Editing a nanobody against a Knr4/Smi1-like protein

The target is a Knr4/Smi1-like domain-containing protein from the Terrabacteria group.

Target sequence: MSPLHNIVTGNPPASEHDILLIEQTMAIHLPQEYKNVLKEANGFALTNGVLIYGTEEIMERNETWEVSEYAKGYVAIGDDGGGMVFLMALEKEACQVFVVDVGDMNPQHAILVSSQLNRWLQEG

Starting nanobody, numbered sequentially along the chain: QLQLVESGGGLVQAGGSLRLSCTASGSTGAMGWFRQGPGKEREFVAYINSKGSNTYYADSVKGRFTISRDNAKNTLYLQMNSLKSEDTAVYYCAARGLGRYKFRVWGKGTRVTVSS

Modelled complex:
């Protein structure tokens, strides 16, 4: 199964250790579907300009957006380089991808962009 | 109530620089710069978190613009280098209140014109 065929650039796969360490450092449990993606490529850019965070970026990016304050119960997994931020719920089996504008981080205003992360990444 | 006032706009030749300032009448949460060019919708330019420790830029301005803030002075800055004609716009400062989700406080804008 190769969900990452639309990659412009991608990092080597994350190790299990890299993922565990970032979960411990951020004090969260990342969605399993997102962790599976990291094991394919540890952060990457898509052909449509979307950036998906790897373990080296995700903490700093979530601190930038102040997700723990403005979108509790979510984690930012990417952005589009134009002020749109992609969120997933902090649930082990979460697979939906939502988008918010940096100007309104309210999760109740988020728009569903895909019912499954892997499908979204294949379709771009 | 909370007010934002921009300054520093003007006419500049392509390749030049300008520094925009935005003074808030009190403490704010996250702040940002937005712009609206002629005949275009308003677009995101740059964002800075409430502490000033983390920033984010639109791809179109990365490497050329730098956002910063001085919380002791309630002032937001945008250093704009290597200006291009497509940077011509009215630039707006925006802020969200402490604990608020939405940028509800906006300045009236400062005009930047980049001539070729």
């Amino acid at each position: 199964m190769s969900p990452l065929h639309n990659i412009v650039t991608g990092n080597p796969p994350a190790s299990e250790h890299d993922i565990l360490l970032i979960e411990q450092t951020m004090a969260i449990h990342l969605p399993q579907e997102y962790k599976n993606v990291l094991k394919e490529a540890n952060g990457f850019a898509l052909t449509n300009g979307v950036l998906i965070y790897g373990t080296e970026e995700i903490m700093e990016r979530n601190e930038t957006w102040e997700v723990s304050e403005y979108a509790k119960g979510y984690v930012a997994i990417g952005d589009d380089g134009g002020g749109m931020v992609f969120l997933m719920a902090l649930e082990k089996e979460a697979c939906q991808v939502f988008v918010v504008d940096v100007g309104d981080m309210n999760p109740q205003h988020a728009i569903l962009v895909s019912s499954q992360l892997n499908r979204w990444l294949q379709e771009g | 109530q909370l007010q934002l006032v921009e300054s520093g706009g003007g006419l500049v030749q392509a390749g030049g620089s300008l520094r925009l300032s935005c003074t808030a009448s009190g403490s704010t949460g996250a702040m940002g710069w937005f712009r609206q060019g002629p005949g275009k919708e308003r677009e995101f330019v740059a964002y800075i978190n409430s502490k000033g420790s983390n920033t984010y830029y639109a791809d179109s301005v990365k490497g050329r613009f730098t956002i910063s803030r001085d919380n002791a002075k309630n002032t937001l800055y945008l250093q704009m280098n290597s200006l291009k004609s497509e940077d011509t716009a009215v630039y707006y400062c925006a802020a969200r209140g402490l604990g608020r989700y939405k940028f509800r406080v906006w300045g009236k804008g400062t005009r930047v014109t980049v001539s070729s």

All structures and binding changes here come from a computational model that assesses predicted interfaces, and none is measured.

Trial 1, N49D/K102L, is predicted to be severely damaging relative to the starting design, our first reference. Binder N49 and K102 originally rest against target E66 and D104, respectively, but the variant cannot be placed reliably. Adding an acid beside one carboxylate while removing a base beside another may be electrostatically unfavorable.

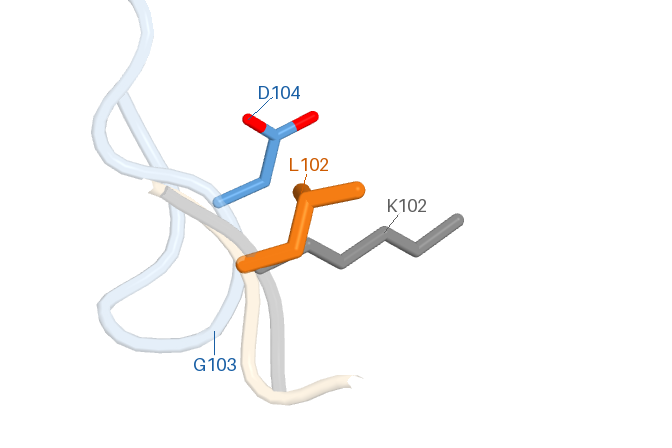
K102L near target G103 and D104, with the old side chain gray, the new one orange and target residues blue. Throughout, dashed lines are the polar contacts of just the one model drawn; the text follows the consensus of the predictions, so the two can differ.

Trial 2, R100S/Y101H, comes out ahead in the prediction and becomes the reference. In the binder's CDR3, position 100 only grazes target Y70 either way. H101 keeps the tyrosine's packing against target Y70 and N106 and its backbone hydrogen bond with M105, and adds a hydrogen bond to Y70's backbone. The compact imidazole may suit this spot, though either edit could be responsible.

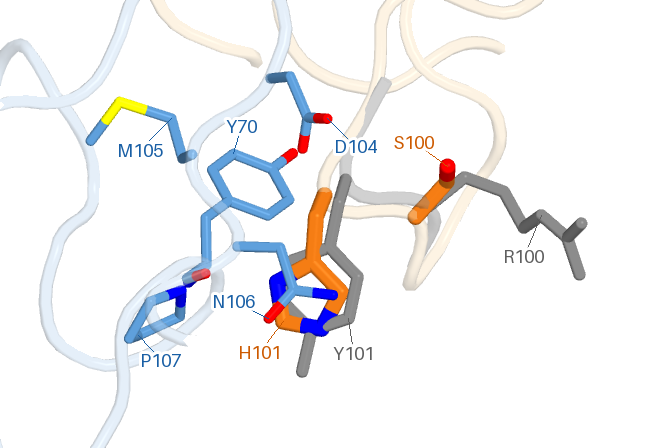
R100S/Y101H with target Y70, M105 and N106.

With G29T/G99H in trial 3, predicted affinity decreases sharply. Binder position 29 still only brushes target Y70, while position 99 loses its faint contact with target E69. These contacts explain little; perhaps the loops need the backbone freedom of glycine.

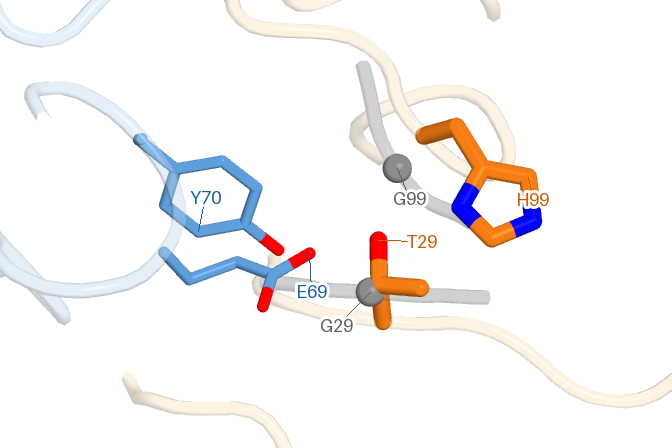
G29T/G99H with target E69 and Y70.

Trial 4, Y47H/R96G, is predicted to be very harmful. In the reference, binder Y47 lies against target T64, W65 and V102, while binder R96 leans on target Y70 and hydrogen-bonds to V102's backbone. The variant has no dependable binding pose, plausibly because it shrinks one central side chain and deletes another.

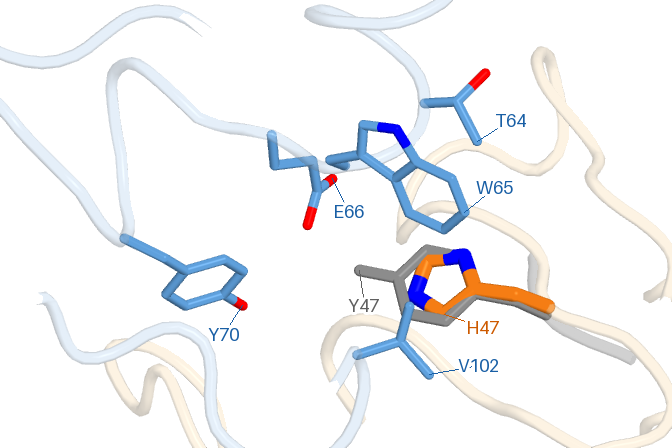
Y47H with target T64, W65 and V102.

In trial 5, G99E/S100K comes out behind in the prediction. Binder K100 replaces a marginal contact with a salt bridge to target E69 and packing against Y70. However, binder E99 makes no lasting contact, and binder H101 loses its own packing on Y70. A new salt bridge need not improve the interface as a whole.

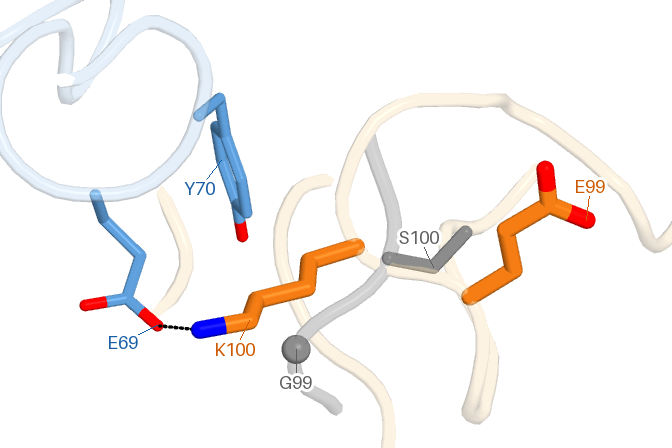
G99E/S100K beside target E69 and Y70.

Trial 6 makes K51R/H101Y, and predicted affinity decreases. Binder position 51 loses its glancing contact with target E66. The restored tyrosine keeps the other contacts of binder position 101 but lacks the hydrogen bond to target Y70's backbone. That fits a useful role for histidine, although K51R confounds the comparison.

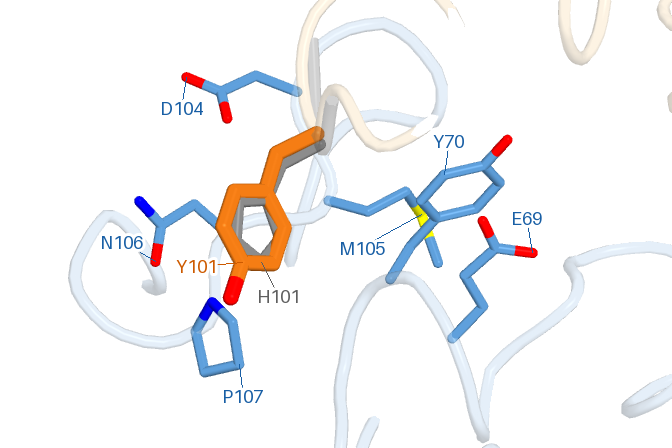
H101Y with target Y70, M105 and N106.

Trial 7, G29V/T55Q, is predicted to be damaging. Binder V29 still skims target Y70, and Q55 keeps the backbone hydrogen bond to target R61. The losses appear elsewhere: binder N54 gives up its bond to target E60's backbone and its packing on E63, and binder H101 no longer rests on Y70. The larger side chains may shift neighboring loops.

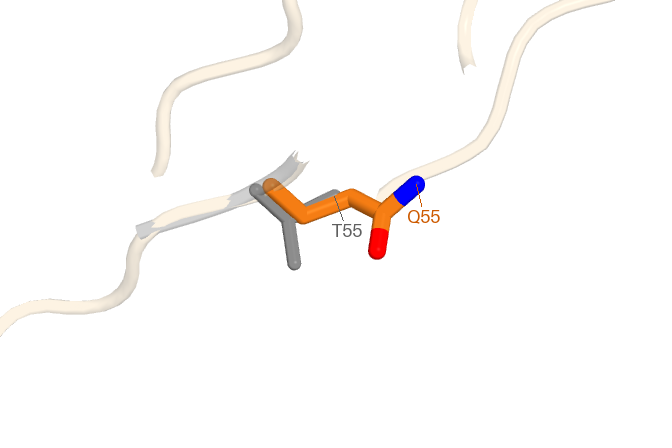
T55Q, with no target residue near enough to be drawn.

G29F/H101L, in trial 8, falls far behind in the prediction, and the complex cannot be modelled with confidence. Leucine cannot reproduce binder H101's side-chain hydrogen bonding to target Y70. Phenylalanine may also crowd CDR1, where glycine only just reaches that same tyrosine.

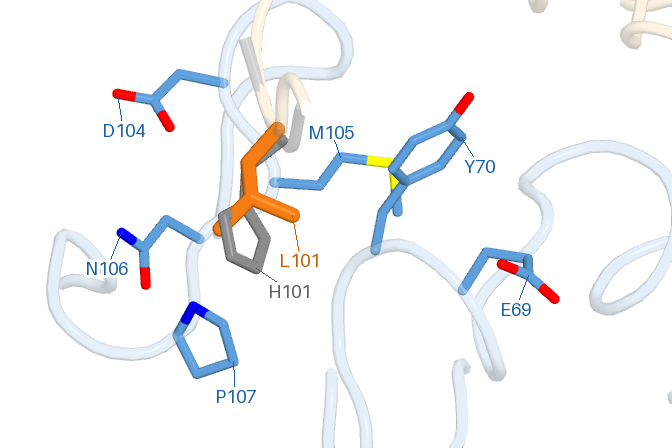
H101L near target Y70, M105 and N106.

For A30S/F103K in trial 9, predicted affinity drops steeply. In the reference, binder A30's backbone hydrogen-bonds to target Y70, and binder F103 covers target G103 while pairing with its backbone. The variant's placement is uncertain. Both backbone bonds remain chemically possible, but lysine may be a poor substitute for a flat ring lying over glycine.

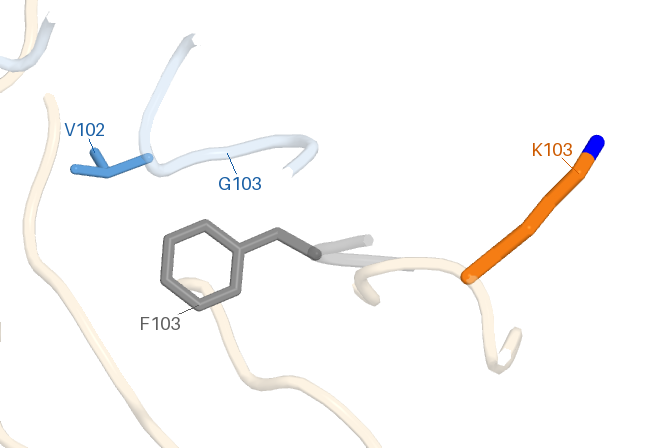
F103K, with the variant laid onto the earlier design's pose, beside target V102 and G103.

Trial 10, Y47T/R96K, is predicted to be strongly damaging. Binder K96 preserves arginine's packing on target Y70 and its bond to V102's backbone. Binder T47, however, scarcely reaches target W65 and V102 and loses T64. The lost aromatic packing is the likelier cause, though a cost from R96K cannot be excluded.

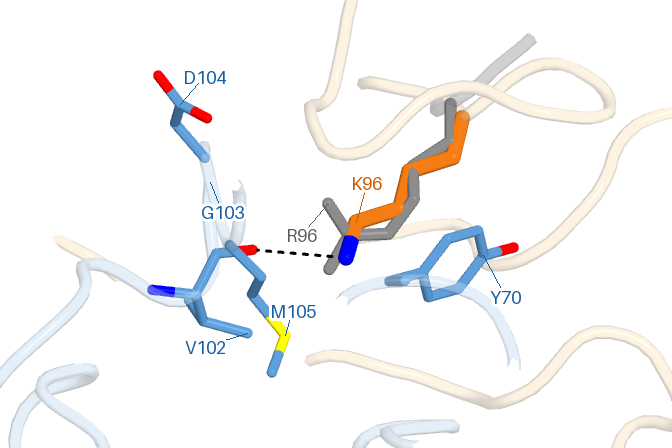
R96K with target Y70 and V102.

In trial 11, A30Y/H101W comes out far behind in the prediction, with no trustworthy pose. Binder A30 and H101 both hydrogen-bond to target Y70 in the reference, so enlarging them together may overcrowd the space around it.

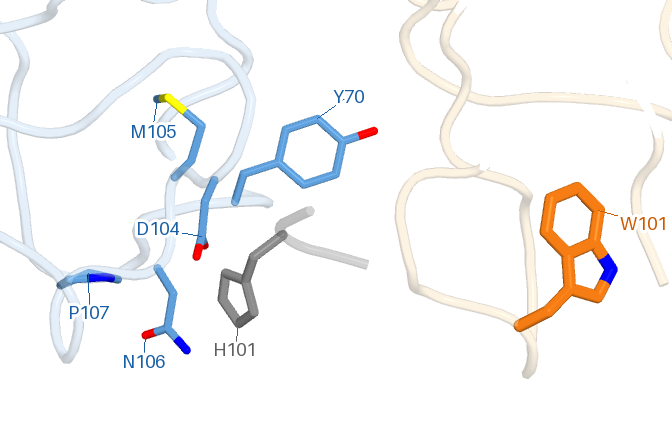
H101W, with the variant laid onto the earlier design's pose, beside target Y70, M105 and N106.

Trial 12 makes Y47V/N49Y, and predicted affinity decreases greatly. Valine removes the binder ring that meets target T64, W65 and V102, while tyrosine adds bulk where binder N49 fits against target T64 and E66. No convincing complex emerges, suggesting that a ring two positions along cannot stand in for the original.

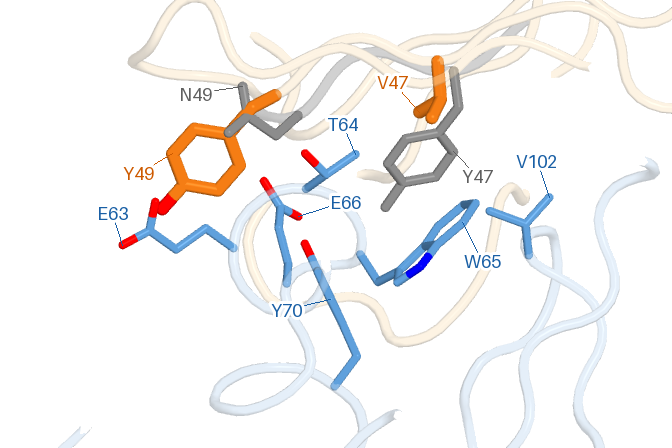
Y47V/N49Y with target T64, W65, E66 and V102.

Trial 13, N54Y/T55S, is predicted to be helpful, and both edits join the reference. In the binder's CDR2, N54's hydrogen bonds to target E60 and T64 give way to a tyrosine lying across helical residues E60, E63 and T64. Binder S55 retains the backbone bond to target R61. Broad packing may be worth more here than hydrogen bonds that compete with water, but the edits are not separated.

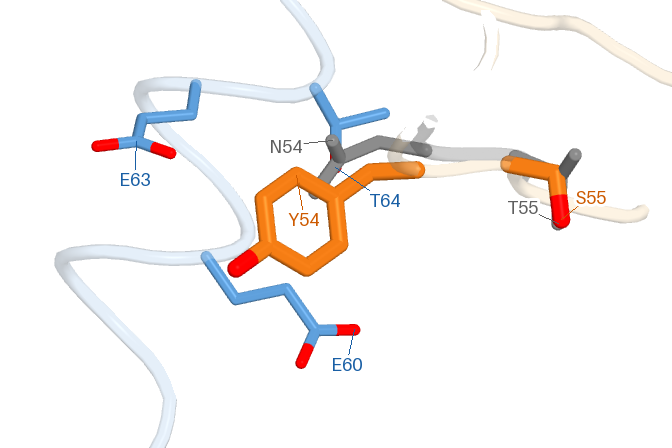
N54Y/T55S with target E60, E63 and T64.

With L98P/S100D in trial 14, predicted affinity increases, and this design becomes the reference. The contacts do not explain it: before and after, binder position 98 has no persistent partner and position 100 only brushes target Y70. Proline might stiffen CDR3, or aspartate might stabilize a turn.

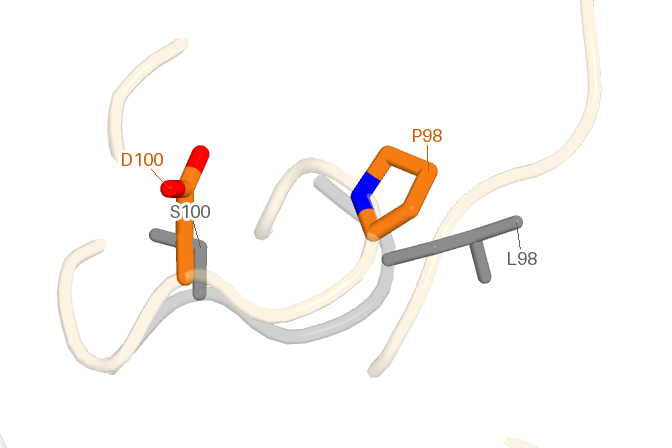
L98P/S100D, with no target residue near enough to be drawn.

Trial 15, S50Y/K102L, is predicted to be very harmful. Binder Y50 keeps the backbone bond to target E66 but loses serine's side-chain hydrogen bonds to E66 and Y70. Binder L102 still touches target D104, now without a complementary charge. Either loss could matter.

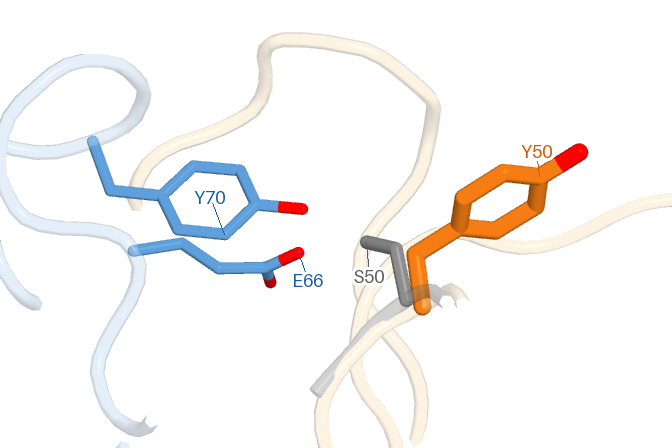
S50Y with target E66 and Y70.

In trial 16, Y47F/Y56K comes out far behind in the prediction and cannot be positioned reliably. Binder F47 keeps a ring for target T64, W65 and V102, lacking only the hydroxyl. Binder Y56 ordinarily nestles among target R61, W65, D79 and G81 and hydrogen-bonds to D79. Lysine could complement that acid, but probably cannot fill the ring's place and may be repelled by R61.

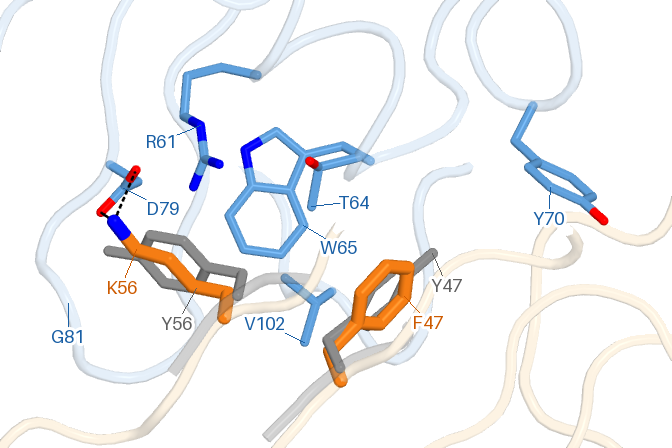
Y47F/Y56K with target R61, W65, D79 and V102.

The best design is the reference from trial 14, carrying N54Y/T55S/L98P/R100D/Y101H, and its predicted affinity is far above that of the start. Its sequence is: QLQLVESGGGLVQAGGSLRLSCTASGSTGAMGWFRQGPGKEREFVAYINSKGSYSYYADSVKGRFTISRDNAKNTLYLQMNSLKSEDTAVYYCAARGPGDHKFRVWGKGTRVTVSS

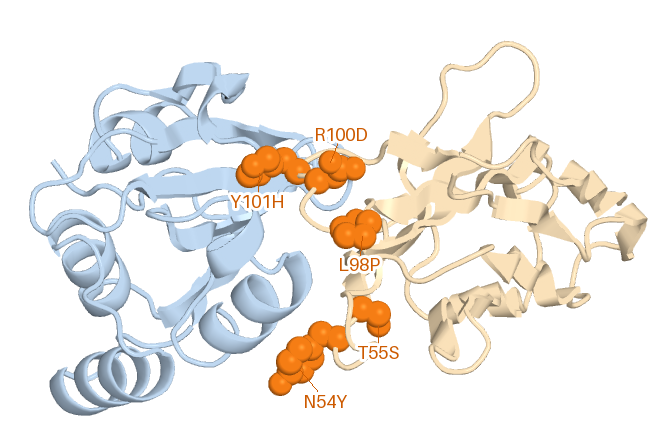
The final complex, with the target pale blue, the binder pale orange and side chains that differ from the start as orange spheres.

In this confidently modelled interface, the predictions favor aromatic binder residues at several sites: Y47 against target T64, W65 and V102, Y56 between target R61, W65 and D79, Y54 along the target helix at E60 to T64, and F103 over target G103. Binder F44 and D59 engage the target's glycine-rich loop at G81 to G83, though neither is varied.

Around target E66 and Y70, the predictions favor compact polar side chains on the binder, namely N49, S50 and H101. They also favor keeping the long, basic R96 and K102, which reach target V102 and D104. Proline at binder position 98 and aspartate at 100 are favored as a pair despite little direct contact.

The changes to avoid, as predicted, are replacing binder glycines 29 and 99, adding bulk at 30, 49 or 50, and removing the rings at 47, 56 or 103. Because every trial pairs its edits, each of these single-position preferences remains an inference.